Side-chain replacements in a minibinder against a molluscan Rieske domain-containing protein

The binder covered a patch of strands and neighbouring loops on a Rieske domain-containing protein from Mollusca. The strands presented glutamates alongside aromatic and methionine side chains, while the loops added histidines, a proline and an isoleucine.

Target sequence: MAQSTSEKRPVKKSERSSPLTDKIRARLSCDNLTLIWRPIGHYQELAKRRCQRIFAKPGKEYDLALFYHEMTFYVMSAWCTHMGGPLYEGEIEDYKGSCHVMCPWHAFMFDLKTGTNDIGLKQEVYPVKIEEGTVYVMYKYDLALHPFI

Starting design, 65 residues: NMRAYRRINRLYLEIERATTVDEAARLYEKLVPIIRHHPSPKVRKVADNVADVAIQKMVELAKQQ

Predicted starting complex, target first:
Amino acid sequence: MAQSTSEKRPVKKSERSSPLTDKIRARLSCDNLTLIWRPIGHYQELAKRRCQRIFAKPGKEYDLALFYHEMTFYVMSAWCTHMGGPLYEGEIEDYKGSCHVMCPWHAFMFDLKTGTNDIGLKQEVYPVKIEEGTVYVMYKYDLALHPFI
Amino acid sequence: NMRAYRRINRLYLEIERATTVDEAARLYEKLVPIIRHHPSPKVRKVADNVADVAIQKMVELAKQQ
């Protein structure tokens, strides 16, 4: 599994703080703008459902779909690139030697590993890891199992 | 249910390319047995979704013809 960490950004230490510098620093300290490993829950609980929605803090268009198939977690954007169908309400099926999710609107199928489809549609997929029982997704926004509201 | 989902998706693509009401109606008719008789409720629902697209396509084409 590829491991990604946030790199420290250079910070000018010899300057007085300015309003612009403070604004930039505040944005960089907000985890909602940094691509890092985001925890989404414990693997035993998450493994209870084959398909489920993961909520993103900025709003529903950034939500993800979490899939569990054959002891492995997969993550892609929640919404079918065709017309926005909810992939987390779909069904996982083996197809051409690989597992796919079927979108429940028009039956487009996306490879869980690559996000690719037979006619050239593409879902964005995100790296997943499990560390000390917690499942993490590499994502730039805070994630939760329930709506942020 | 993979064979059924592939068939439904293929029919969807043909519906989108249809150019006459009769063509869209014939494609709709191919979905009806799946909607009524397939043993999987999920397959029946997806087929019903695509059948609604066929109906909308027939209406659209009738306005053009």

All structures and effects on binding described here came from computational prediction, and none was measured at the bench.

At the start, the binder's first helix ran from target E93 and Y95 across to H82, F108 and I119, and its third helix lay against target E91 and the region around P104. Each variant made a replacement in the working design, the best sequence up to that point, and was compared with it.

1. Replacing N with Y at position 9 gave a large predicted loss. In the first helix, the asparagine had hydrogen-bonded to the backbone of target H106 while resting on A107 and F108. Tyrosine kept that packing and reached target N117 and D118 with new hydrogen bonds, but these apparently could not make up for the missing backbone bond.

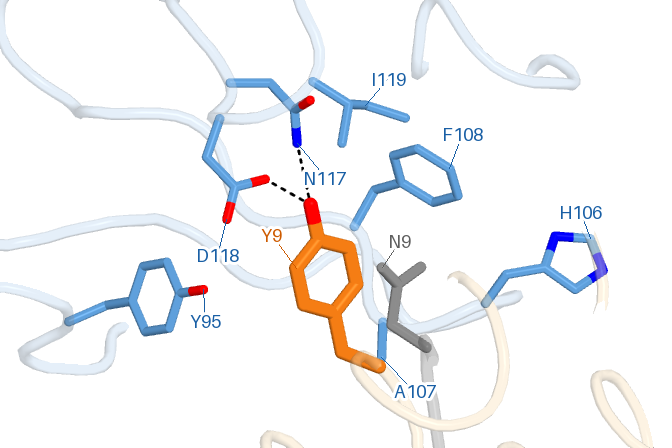
N to Y at position 9, with the old side chain gray, the new one orange and target residues blue, including H106, F108, N117 and D118. Dashes in these pictures mark polar contacts in a single prediction; the text follows the consensus of the predictions, so the two can differ.

2. M to F at position 2 was predicted to improve binding. At the start of the first helix, methionine had lain against target E93 and Y95. Phenylalanine kept both, added M109 and made a backbone hydrogen bond to E93, while binder R10 gained a salt bridge with target D118. The broad ring probably covered this strand surface better. This variant became the working design.

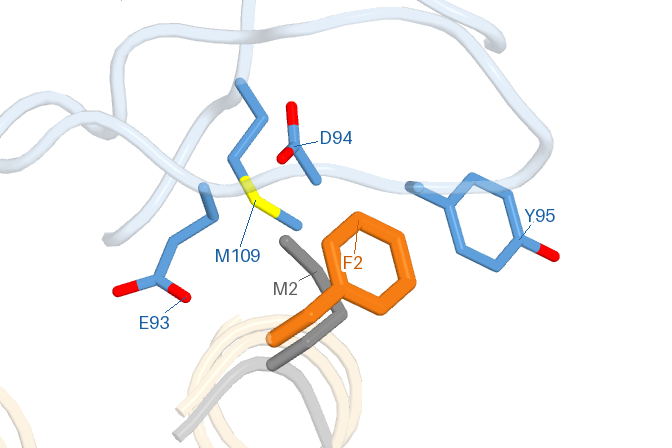
M to F at position 2, beside target E93, Y95 and M109.

3. F to Q at position 2 came out behind in the prediction. Glutamine still touched target E93 and Y95 and hydrogen-bonded to the backbone of D94, but it let go of M109, and binder R10 lost its salt bridge. A polar amide seemed a poor substitute for the ring's nonpolar packing.

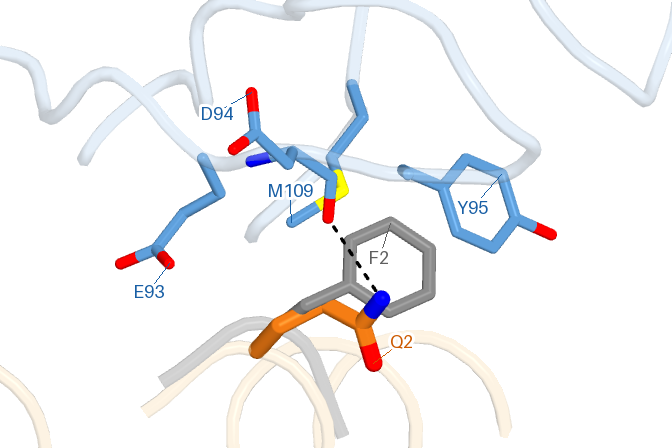
F to Q at position 2, with target E93, D94, Y95 and M109.

4. With N to E at position 1, the design was predicted to bind far more weakly. The binder's first residue had made a backbone hydrogen bond to target E93. Glutamate lost it and put a negative charge close to target E91 and E93, so repulsion plausibly contributed.

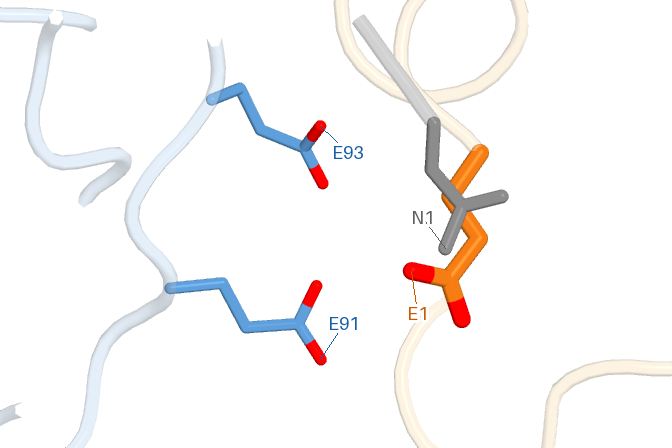
N to E at position 1, near target E91 and E93.

5. N to A at position 9 ranked far lower. Alanine still sat against target A107 and F108, but its methyl group could not hydrogen-bond to the H106 backbone. A larger and a smaller residue had now both lost this bond and fared badly, suggesting that it anchored the helix.

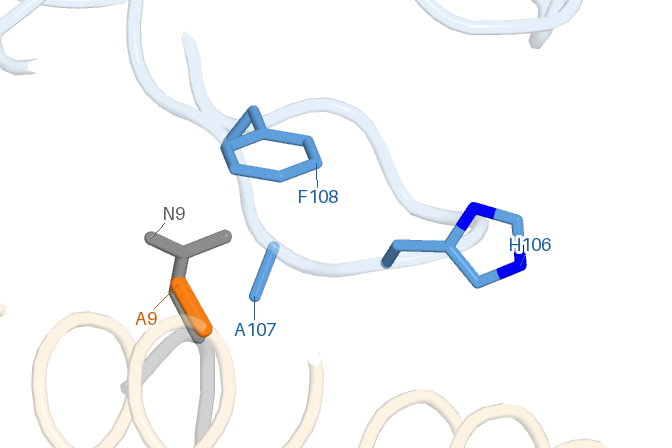
N to A at position 9, with target H106, A107 and F108.

6. V to N at position 46 was predicted to impair binding. This third-helix valine had nestled against target P104, H106 and A107. Asparagine gained a hydrogen bond to the backbone of target C103 but gave up H106. The new bond may not have repaid the cost of taking an amide out of water.

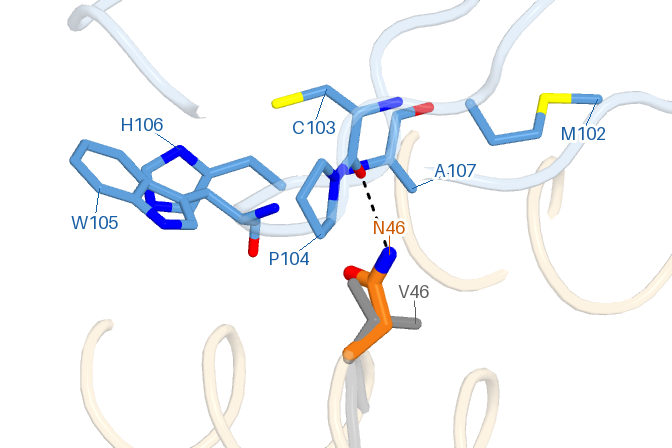
V to N at position 46, among target C103, P104, H106 and A107.

7. Replacing V with D at position 53 led to a predicted loss. Valine, in the third helix, had only grazed target H106, whereas aspartate hydrogen-bonded to it. Elsewhere, binder N1 and F2 lost their backbone bonds to target E93, and binder I8 left target A107, hinting that the binder had shifted to a less favourable position.

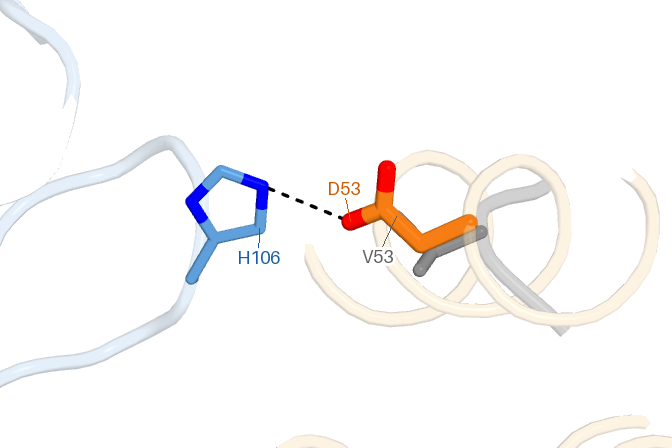
V to D at position 53, next to target H106.

8. L to F at position 13 came out far behind in the prediction. Both side chains reached from the first helix to target F108 and I119, so the local contacts did not explain the drop. The bulkier ring may have displaced the helix, since the links from binder F2's backbone to target E93 and from binder R10 to target D118 disappeared.

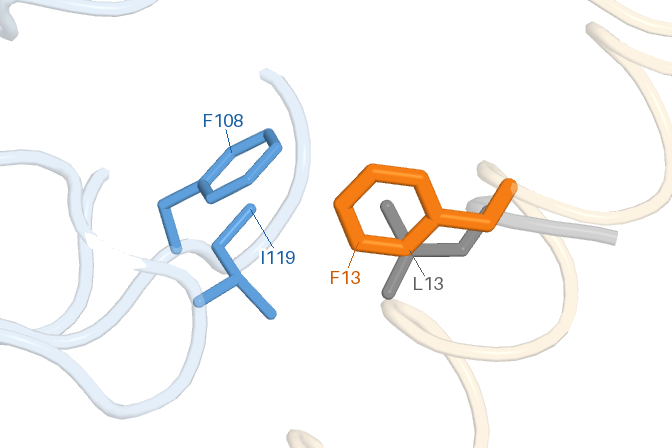
L to F at position 13, with target F108 and I119.

9. The variant with V to A at position 53 ranked lower. Valine's light touch on target H106 gave way to no consistent contact, and binder N1, F2 and Y5 lost interactions with target E93. Taken with the aspartate result, this suggested that valine's nonpolar bulk helped seat the binder, even from the edge of the interface.

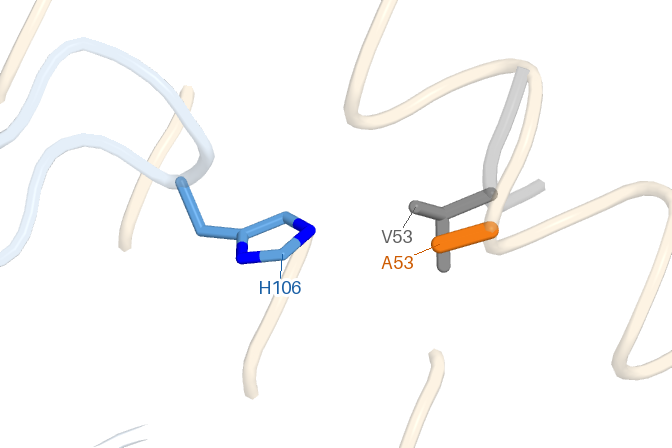
V to A at position 53, with target H106.

10. After Y to L at position 5, binding was predicted to be weaker. The first-helix tyrosine had spanned target E91, E93, M102 and M109 and hydrogen-bonded to E91. Leucine reached only M102. Binder F2 and R6 picked up contacts with that methionine too, but apparently did not replace the ring's coverage.

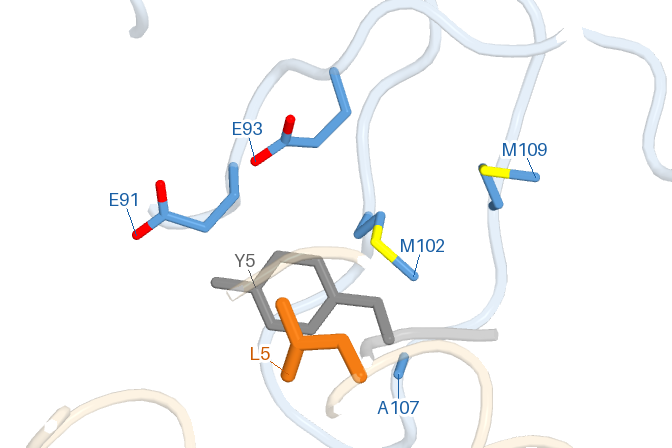
Y to L at position 5, facing target E91, E93, M102 and M109.

11. K to A at position 42 produced a predicted gain. Alanine touched target E91 from the third helix, as lysine had. Binder V46 gained contact with target M102, although the hydrogen bonds from binder F2 to target E93 and from binder Y5 to target E91 were lost. Trimming a long, flexible side chain that had formed no salt bridge in the working design perhaps let the helix settle. A42 was carried forward with F2.

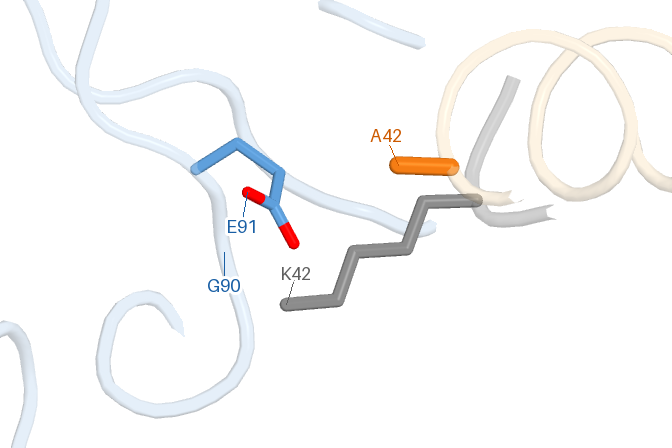
K to A at position 42, beside target G90 and E91.

12. P to Y at position 33 left predicted binding essentially unchanged. Neither residue made lasting contact with the target from this site in the second helix, which likely explained the indifference. The working design kept its proline.

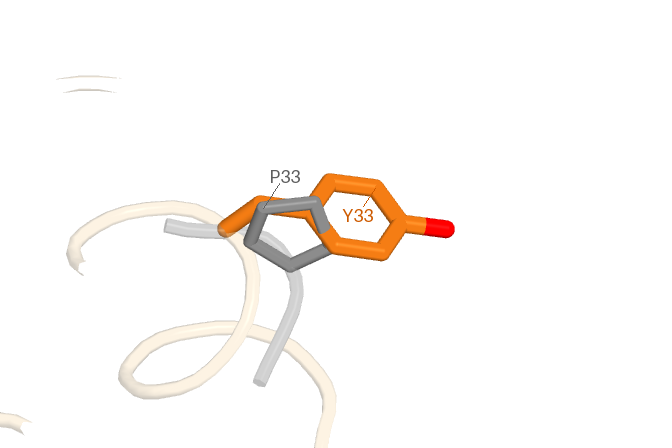
P to Y at position 33, with no target residue near enough to be drawn.

13. F to M at position 2 ranked lower. In the working design, phenylalanine now touched target H100 as well as E93, Y95 and M109. Methionine retained all but H100, and binder N1 lost its backbone bond to target E93. The reversal again pointed to a flat ring fitting better than a flexible chain.

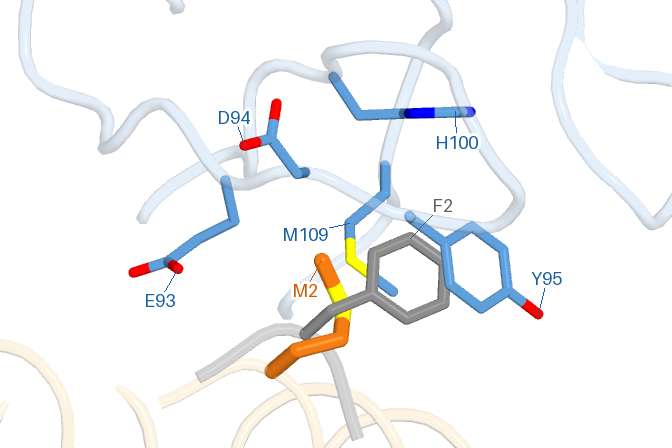
F to M at position 2, with target E93, Y95, H100 and M109.

14. Y to W at position 12 was predicted to impair binding severely. This first-helix tyrosine had hydrogen-bonded to target H82 and lain against H82, H106 and F108. With tryptophan, the binder could not be placed reliably, leaving no new contacts to interpret. The larger ring system, the missing hydroxyl or both could have been responsible.

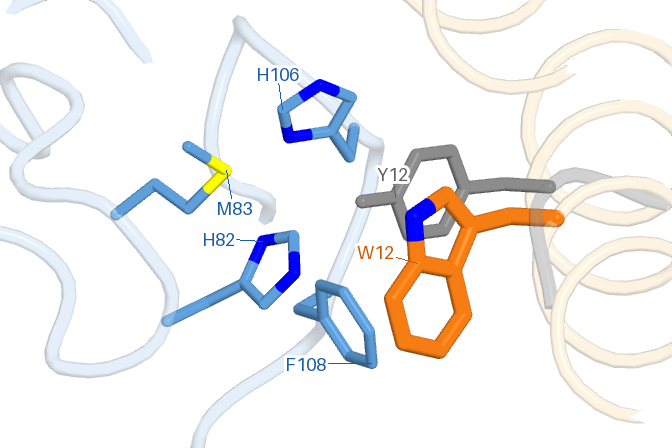
Y to W at position 12, with target H82, M83, H106 and F108.

15. R to E at position 3 came out ahead in the prediction. Arginine at this first-helix site had no stable target partner, and glutamate merely brushed target Y95, so contacts offered little explanation. One possibility was helix stabilisation, since negative charge generally suits a helix's first turn. E3 joined the working design.

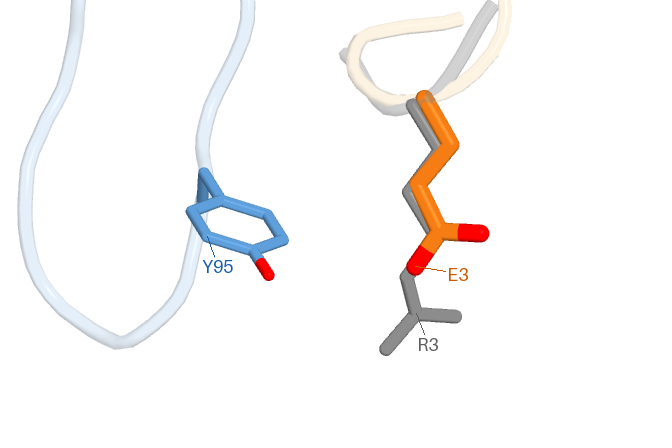
R to E at position 3, near target Y95.

16. Replacing F with E at position 2 brought a large predicted loss. Of the ring's target partners E93, Y95, H100 and M109, glutamate held only Y95, and binder Y5 also lost M109. Reduced packing and a negative charge near target E93 probably both counted against it.

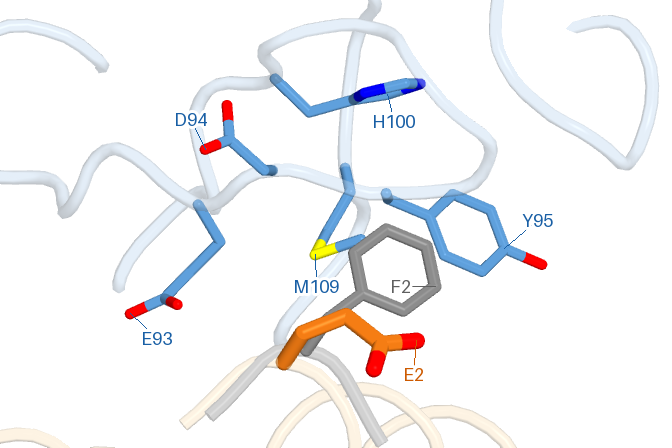
F to E at position 2, beside target E93, Y95, H100 and M109.

17. N to K at position 1 ranked far lower. Lysine formed salt bridges with target E91 and E93, yet the backbone hydrogen bond to E93 vanished, and binder V46 left target M102. Because both charges had fared badly here, asparagine's backbone geometry seemed to matter more than charge matching.

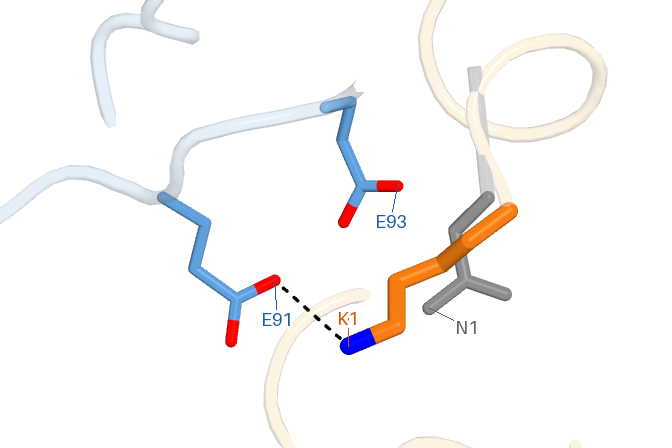
N to K at position 1, with target E91 and E93.

18. With F to R at position 2, the design was predicted to bind much more weakly. Arginine stayed against target E93 and hydrogen-bonded to the D94 backbone, but abandoned Y95, H100 and M109. As with glutamine, a polar bond apparently could not stand in for aromatic packing.

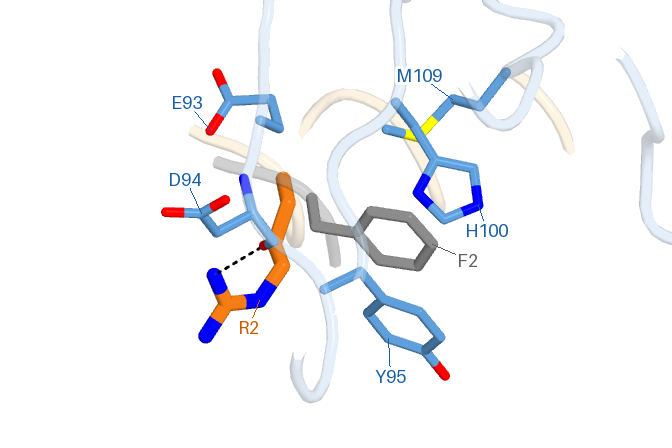
F to R at position 2, among target E93, D94, Y95, H100 and M109.

The best design overall combined M to F at position 2, R to E at position 3 and K to A at position 42. It was predicted to bind far more tightly than the starting design, with a confidently modelled interface.

Final design: NFEAYRRINRLYLEIERATTVDEAARLYEKLVPIIRHHPSPAVRKVADNVADVAIQKMVELAKQQ

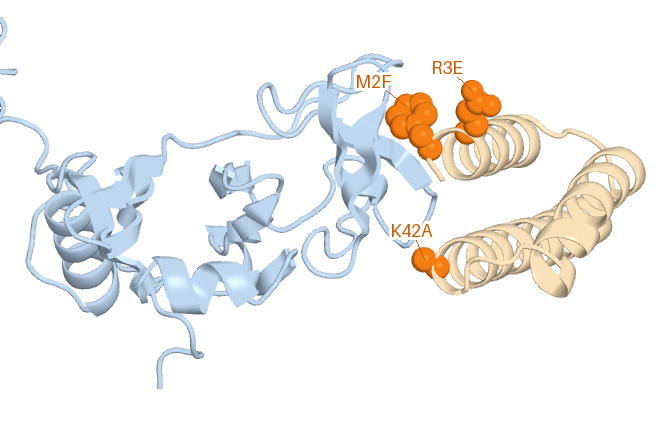
The whole final complex, with the target pale blue, the binder pale orange and the side chains that differ from the start as orange spheres.

Against this target, the predictions favoured an interface carried mainly by the binder's first helix. It needed aromatic rings at positions 2 and 5 to cover the strands around target E93 and M109, and asparagine at position 9 to bond to the target H106 backbone. Tyrosine suited position 12, beside target H82, and leucine suited position 13, against target F108 and I119. Asparagine was preferred at position 1 and glutamate at position 3. On the third helix, the predictions favoured compact nonpolar side chains: alanine at 42 and valine at 46 and 53.

The predictions argued against either charge at binder positions 1 and 2, extra bulk at 9, 12 and 13, and smaller side chains at 5, 9 and 53. New hydrogen bonds or salt bridges repeatedly failed to pay off when they came at the expense of existing packing or a backbone hydrogen bond.